# Designing a minibinder for an Erysipelotrichales adhesin domain

A lone tyrosine is the only aromatic side chain in this binding site, surrounded by smaller aliphatic, polar and charged residues on a set of β-strands and their loops. The target is an adhesin domain-containing protein from Erysipelotrichales, and the sequence here may represent just one of its domains.

Target: MVGLIGGLSFTYLANEIKAVEVYWRSGEVEIIESDNAELSAKESGNELQEDTAMHYFLDDGVLRIRFCASGAKIQVNALDKHLSLEVPKGIDLSVYTTDGEIDARNN

Starting minibinder, 81 residues: QRERFILRFKIFLLVNGELVDVFKVLDEDEDLRKQFDDFMIASIKKSNGKPSKRTFRFRIGDYLSSLTVDENGLSYRQRRV

A model of the two together, with the target as the first chain:
Amino acid sequence: MVGLIGGLSFTYLANEIKAVEVYWRSGEVEIIESDNAELSAKESGNELQEDTAMHYFLDDGVLRIRFCASGAKIQVNALDKHLSLEVPKGIDLSVYTTDGEIDARNN
Amino acid sequence: QRERFILRFKIFLLVNGELVDVFKVLDEDEDLRKQFDDFMIASIKKSNGKPSKRTFRFRIGDYLSSLTVDENGLSYRQRRV
């Protein structure tokens, strides 16, 4: 269990990734297009646990980032979390949200 | 290519259990699509100087949605009404 209080972070080499799918129920999704060789993801939240921290999985070139563990119960006063993505050029990106706000910047 | 990121970037809003592709909504209404295209063209022309922030407002079901564009990027916000 890494980064549970402040959130998780991770990286992947850009050449492993064709597309990113972000499922972020609520809070902010910040996306920064980069010239870097790596995709970088950093989560910020308050008192996160294993089931309320983000989960991610790379499958056949598609990186899926999920807001929380499958089956996690999130109360009506929903967990708001910030996701910061640095996304190398050439990678397709989809963001799925209910109550999130999305900011995308070019380099 | 200031807008290449937008072309490969999709936003899906979950509305009452159904996924809504935000940019597809902007394409399906002929008048709205023309308005959005005009907005984007004006934003590009302005960015040849030092453009001010611009916001395009539109409706998706019970949401009032907005896209804000400036020289550094794009933001999307929505509010249920």

The starting design pairs backbone to backbone with the target along two stretches. Its first strand follows target L93 to T97, passing that tyrosine, Y96, while its fifth strand and the preceding loop follow target I102 to N106.

Every structure and outcome here comes from a computer prediction, with nothing measured at the bench. In each round, a script makes one or more substitutions in the parent, meaning the best design so far, and the variant is compared with it. All substitutions are in the binder.

## Round 1: K10->S

Binder K10 sits in the first strand, where its backbone hydrogen-bonds with target L93 and V95 and it rests against S94. Serine brings a large predicted loss, and the parent stays.

The variant has no reliable binding pose, so there are no new contacts to inspect. Serine has the same backbone groups as lysine, which suggests that the side chain matters, perhaps through its long reach across S94 or its positive charge.

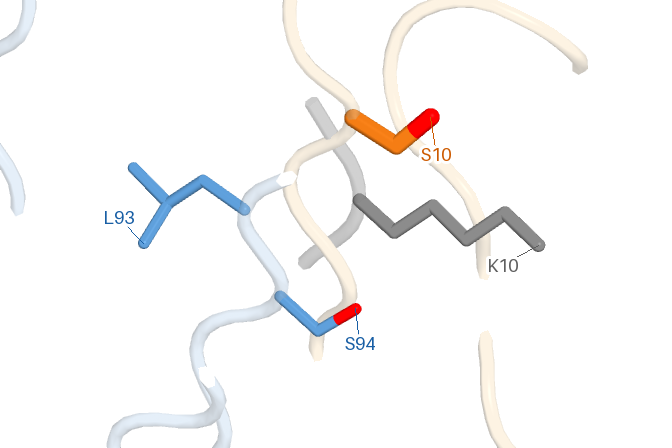
K10->S beside target L93 and S94, with the old side chain in gray, the new one in orange and target residues in blue. Only one of the repeated predictions is pictured each time, with dashes for its possible hydrogen bonds; the text counts only contacts that most of the models share.

## Round 2: N72->W + G73->M + L74->K

These substitutions span the entry to the binder's fifth strand. N72 and L74 make backbone hydrogen bonds with target N106 and A104, respectively, and G73 only grazes A104 and R105. The variant ranks far worse and is dropped.

No convincing complex emerges. Added bulk and the loss of a flexible glycine could disturb the strand pairing, but the three effects cannot be separated.

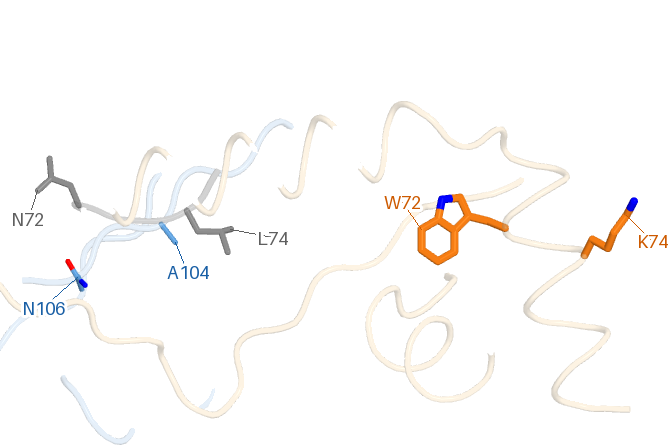
N72->W and L74->K near target A104 and N106, with the variant laid onto the parent's pose.

## Round 3: F5->M + R77->V

Binder F5, in the opening loop, lies against target E33 and A104. R77, in the fifth strand, packs on target E101, forms salt bridges with E101 and D103, and hydrogen-bonds to the backbone of I102. The pair is predicted to destabilize the complex severely, so neither is kept.

Again the binder cannot be placed with confidence. Valine offers no charge to the two acidic residues, a plausible cause, although losing the F5 ring may also contribute.

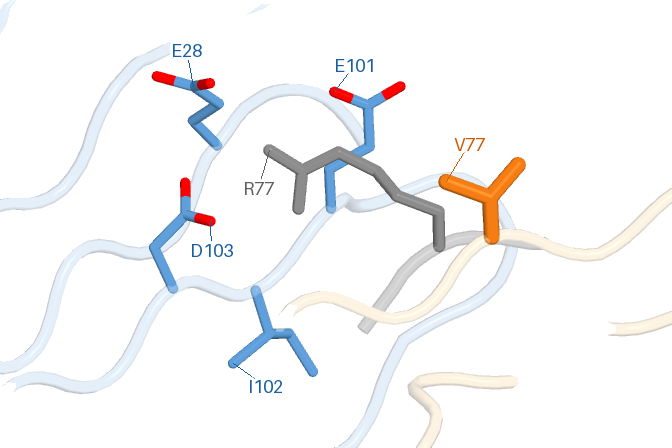
R77->V near target E101, I102 and D103, with the variant laid onto the parent's pose.

## Round 4: L19->V + Q78->H

Binder L19 reaches from the second strand to target Y96, and Q78, in the fifth, hydrogen-bonds to the backbone of target G100. Together the substitutions give a predicted gain, and this variant becomes the parent.

V19 still touches Y96, while H78 hydrogen-bonds to the backbone of target T98. Binder L14 now packs against Y96 and T97, though R77 loses its hydrogen bond to I102. The smaller valine may make room for L14, or histidine may suit the target loop better; neither substitution can take the credit alone.

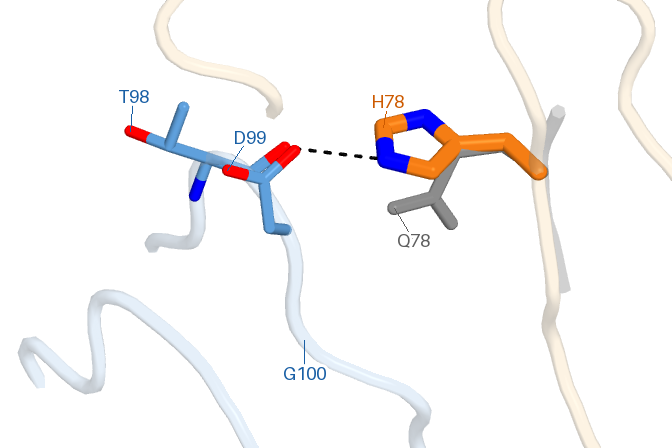
Q78->H beside target T98, D99 and G100.

## Round 5: L14->N

In this parent, L14 of the first strand packs against target Y96 and T97 and shares a backbone hydrogen bond with T97. The asparagine variant ranks better and is carried forward.

N14 keeps the backbone bond and packs against target T98 instead, and binder R77 regains its hydrogen bond to I102. The target strand gives way here to a polar loop of threonine, aspartate and glycine, which probably suits a compact amide better than a greasy leucine.

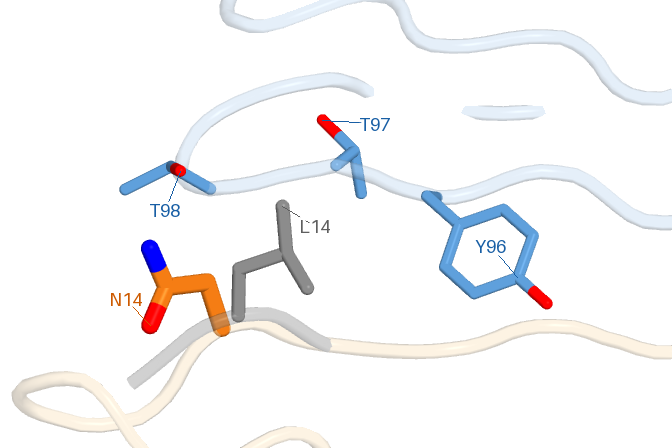
L14->N beside target Y96, T97 and T98.

## Round 6: F12->Y

Binder F12 lies against target S94 and Y96, with its backbone bonded to V95 and T97. Adding a hydroxyl to the ring produces a predicted loss, and phenylalanine stays.

Y12 retains all those contacts, and binder K10 even picks up packing against S94, so the contacts do not explain the result. One possibility is that the hydroxyl is partly shielded from water without finding a partner.

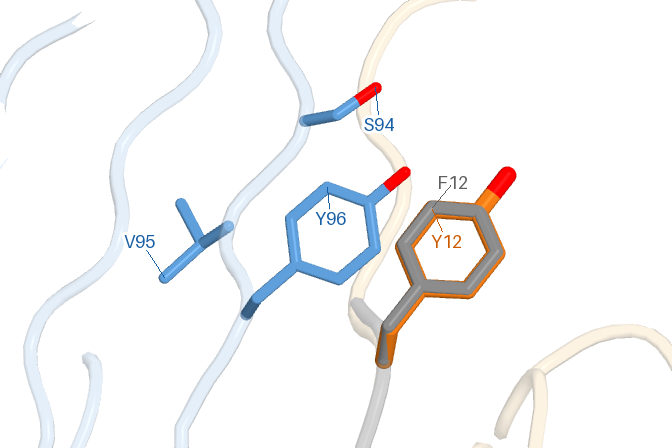
F12->Y beside target S94, V95 and Y96.

## Round 7: I41->E

Binder I41 belongs to the second helix and has no consistent contact with the target. With glutamate there, the ranking is essentially unchanged, and the parent is retained.

E41 makes no lasting contact either. Distance from the interface likely explains why such a sharp change in chemistry matters so little.

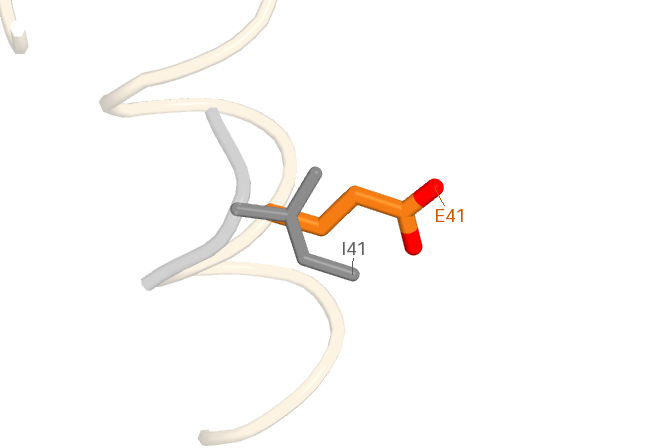
I41->E, with no target residue close enough to be drawn.

## Round 8: F12->I

This substitution replaces the binder ring that rests on target S94 and Y96 with a branched aliphatic side chain. The predicted loss is large, and the variant is set aside.

It has no dependable pose. Isoleucine is hydrophobic and comfortable in strands, so those qualities appear insufficient. Taken with round 6, this suggests that a flat ring matters beside Y96, and that an unadorned one fits best.

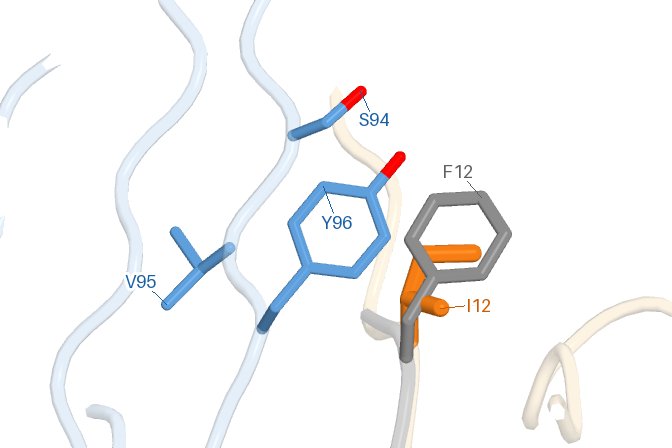
F12->I beside target S94, V95 and Y96.

## Round 9: V19->F + R54->V + E71->K

Binder V19 touches target Y96, whereas R54 in the third strand and E71 in a loop have no regular target partners. The combination is predicted to stabilize the complex, and all three substitutions enter the parent.

F19 packs on Y96, while V54 and K71 still make no sustained contact. Elsewhere, binder F5 gains packing on N106, R8 a hydrogen bond to the G90 backbone, and K10 packing on S94; H78 loses its bond to T98. A second aromatic ring against the tyrosine is an appealing explanation, but the other two substitutions could act through the binder's fold or overall charge.

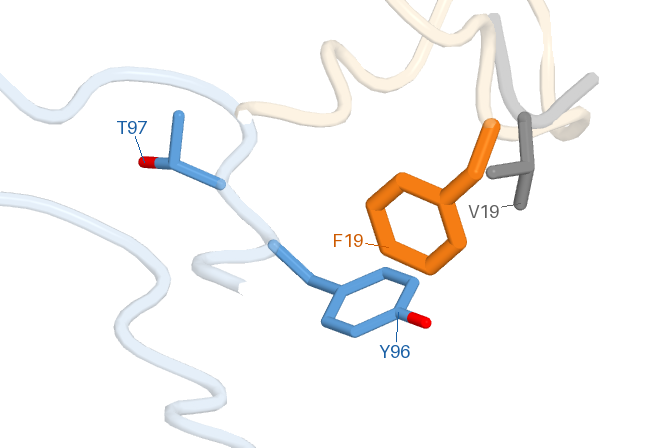
V19->F beside target Y96 and T97.

## Round 10: I11->V

Binder I11, in the first strand, packs against target I102. Trimming it by one carbon gives a design that ranks worse, so I11 remains.

V11 still reaches I102, but the fifth strand's contacts shift. Binder R77 loses its salt bridge to D103 and its hydrogen bond to I102, and S75 trades its D103 hydrogen bond for simple packing. A new salt bridge from binder D70 to target R105 and a restored H78 bond to T98 do not make up the difference. The extra carbon may fill space that helps position the neighboring strand.

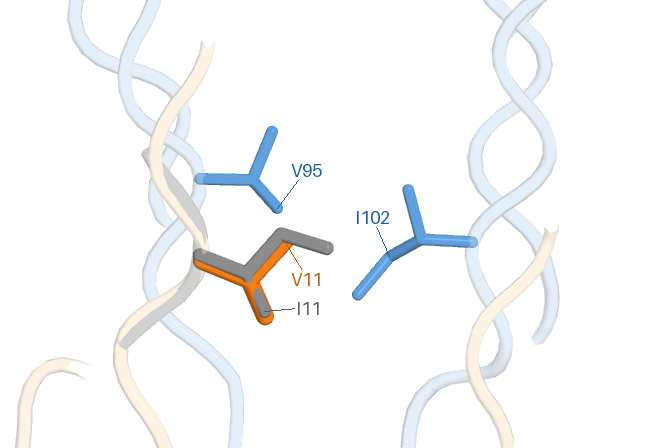
I11->V beside target V95 and I102.

## Round 11: R2->K + Y76->W + R77->V

Binder R2 has no persistent target contact, Y76 pairs its backbone with target I102, and R77 bridges E101 and D103 while also bonding to I102. This variant ranks far below the parent and is discarded.

K2 remains uninvolved and W76 preserves the backbone pairing. V77 only packs on E101, with no salt bridges, and binder S75 loses its hydrogen bond to D103. As in round 3, removing the arginine is a likely cause, but it is not tested alone.

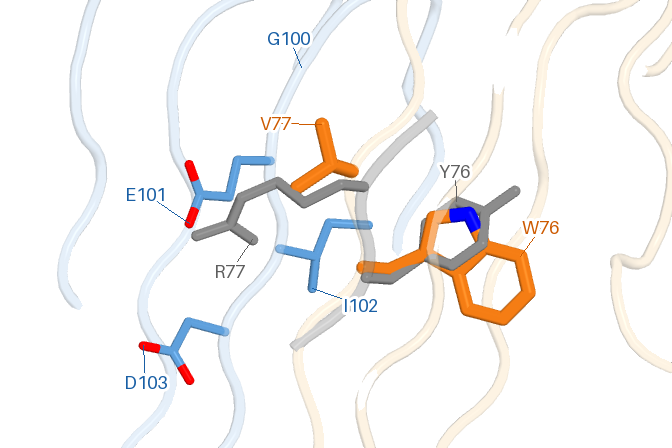
Y76->W and R77->V beside target G100, E101, I102 and D103.

## Round 12: D27->E

Binder D27 sits in the first helix, without a steady partner on the target. Lengthening it to glutamate makes no appreciable predicted difference, and the parent stands.

E27 also stays clear of the target. Binder R8 loses its hydrogen bond to G90, which hints that this particular bond is dispensable.

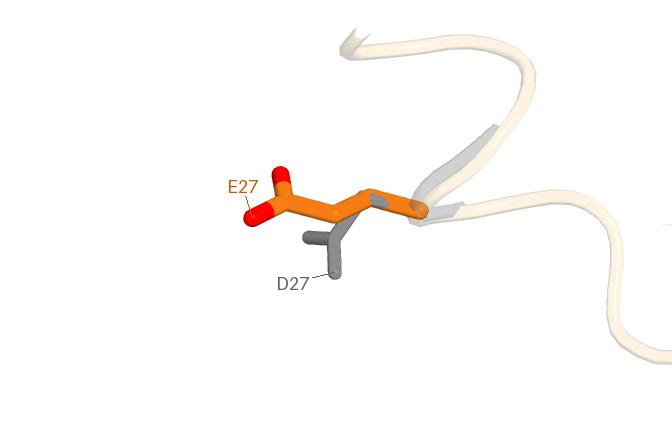
D27->E, with no target residue near enough to appear.

## Round 13: R77->L

Here the binder arginine that engages target E101, D103 and the I102 backbone changes on its own. Leucine is predicted to destabilize the complex strongly, and R77 is kept.

L77 packs on E101 but cannot form the salt bridges or the side-chain hydrogen bond, and the bond from binder S75 to D103 also disappears. This isolates position 77 and agrees with both valine variants: the acidic pair seems to need a positive partner, for which hydrophobic packing is a poor replacement.

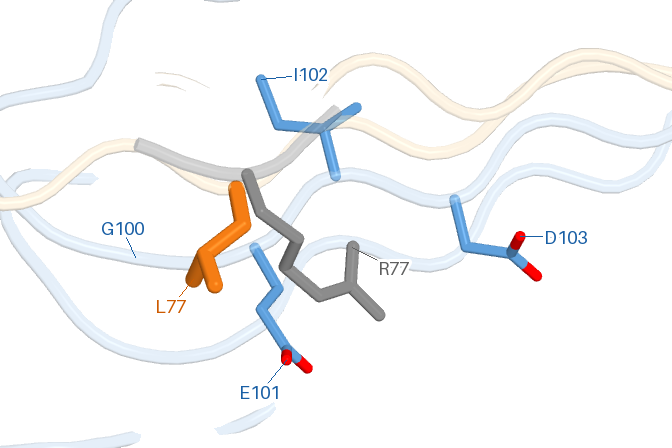
R77->L beside target G100, E101, I102 and D103.

## Round 14: F5->L + F9->W + N14->E

Binder F5 now touches target N106, and F9 sits in a hydrophobic patch formed by I31, L93, V95 and A104. N14 pairs with the T97 backbone and both packs against and hydrogen-bonds to T98. A large predicted loss follows, leaving the parent in place.

L5 loses regular contact, W9 exchanges V95 for the charged E33, and E14 keeps the asparagine's contacts. Binder R8 also loses its bonds to G90, D92 and L93. Tryptophan may be too bulky for the patch, pushing its neighbor away, though the lost F5 ring or a new negative charge near target D99 could share the blame.

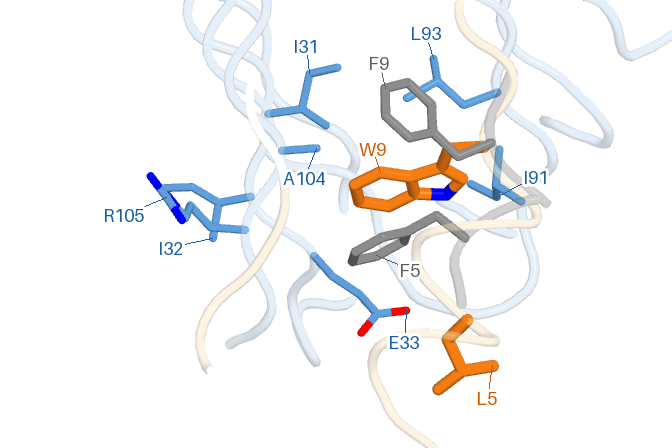
F5->L and F9->W near target I31, E33, L93 and A104.

## Round 15: K10->E + F19->L + R77->E

Binder K10 pairs with target L93 and V95 and touches S94, F19 rests on Y96, and R77 bridges E101 and D103. The variant ranks far worse and goes no further.

No credible pose is found. Glutamate at 77 would face two like charges, and glutamate at 10 removes the same lysine as in round 1, so either could be responsible. Leucine at 19 is less suspect, since the starting design accommodates it.

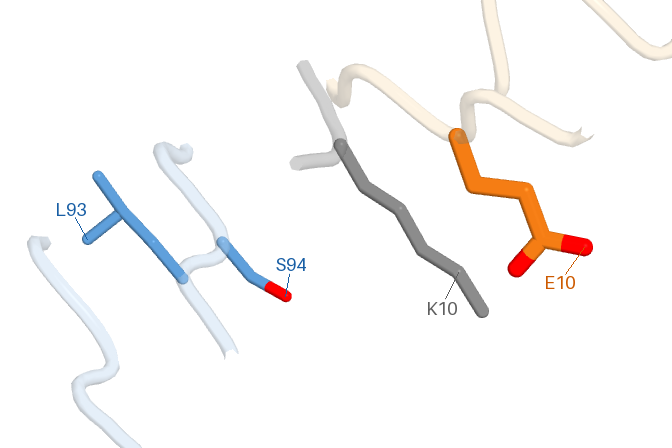
K10->E near target L93 and S94, with the variant laid onto the parent's pose.

## Round 16: R8->F

Just ahead of the first strand, binder R8 forms a salt bridge with target D92, a hydrogen bond to the G90 backbone and a backbone pairing with L93. Phenylalanine brings a predicted loss and is not adopted.

F8 keeps only the L93 pairing, while binder H78 switches its hydrogen bond from G100 to T98. Since the G90 bond goes missing at no evident cost in round 12, the D92 salt bridge is probably the more important loss.

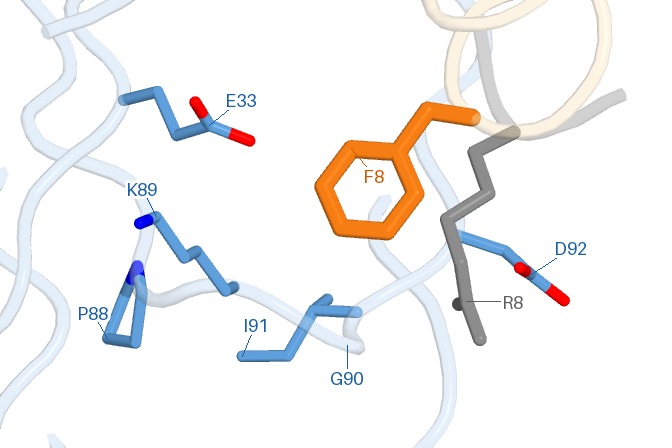
R8->F near target G90, I91 and D92.

## Round 17: N14->Q + H78->L

Both binder residues meet the same target loop: N14 contacts T97 and T98, while H78 packs on D99 and hydrogen-bonds to the G100 backbone. The pair ranks worse, and the parent is unchanged.

Q14 preserves the asparagine's contacts, but the pose shifts. L78 now pairs with and packs on target I102, Y76 pairs with A104, and L74 with N106, so the fifth strand has slipped by two residues. Binder R8 also loses its bonds to G90 and L93. Leucine may favor the hydrophobic I102 over the polar loop, though a role for Q14 cannot be excluded.

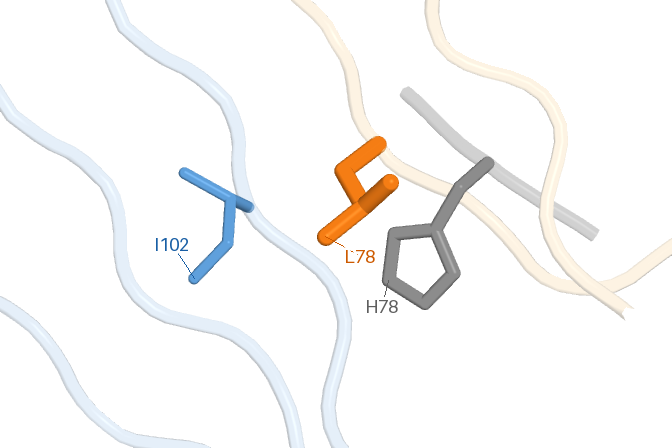
H78->L beside target I102, with the parent binder laid onto the new pose.

## The final design

The best design is the one from round 9. It ranks far better than the start and has a confidently predicted interface. Its net substitutions are L14->N + L19->F + R54->V + E71->K + Q78->H, with position 19 passing through valine on the way.

Final minibinder: QRERFILRFKIFLNVNGEFVDVFKVLDEDEDLRKQFDDFMIASIKKSNGKPSKVTFRFRIGDYLSSLTVDKNGLSYRHRRV

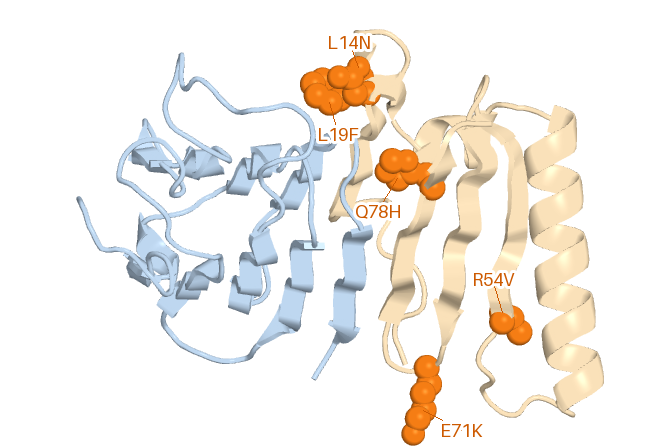
The whole final complex, with the target in pale blue, the binder in pale orange and side chains that differ from the start as orange spheres.

## What this target wants from a binder

The predictions favor two paired binder strands, one along target L93 to T97 and the other along I102 to N106, with hydrophobic side chains between them. Binder F9 covers the patch of I31, L93, V95 and A104, and I11 fills the space against I102 better than valine. Beside target Y96, position 12 favors phenylalanine over tyrosine and, by a wide margin, over isoleucine. F19 adds another ring there, although its benefit is seen only in combination.

The acidic residues call for positive partners, above all R77 for E101 and D103, and also R8 for D92. Lysine is worth keeping at 10, even though most of its contacts use the backbone. At the T98 to G100 loop, the predictions favor polar side chains: asparagine over leucine at 14 and, less certainly, histidine at 78.

The changes to avoid are those that remove these positive charges, take the ring from position 12 or shrink I11. Extra bulk at position 9 or 72 to 74, and leucine at 78, also deserve caution, though each is tried only alongside other substitutions. The helix substitutions at 27 and 41, away from the target, leave predicted binding about where it is.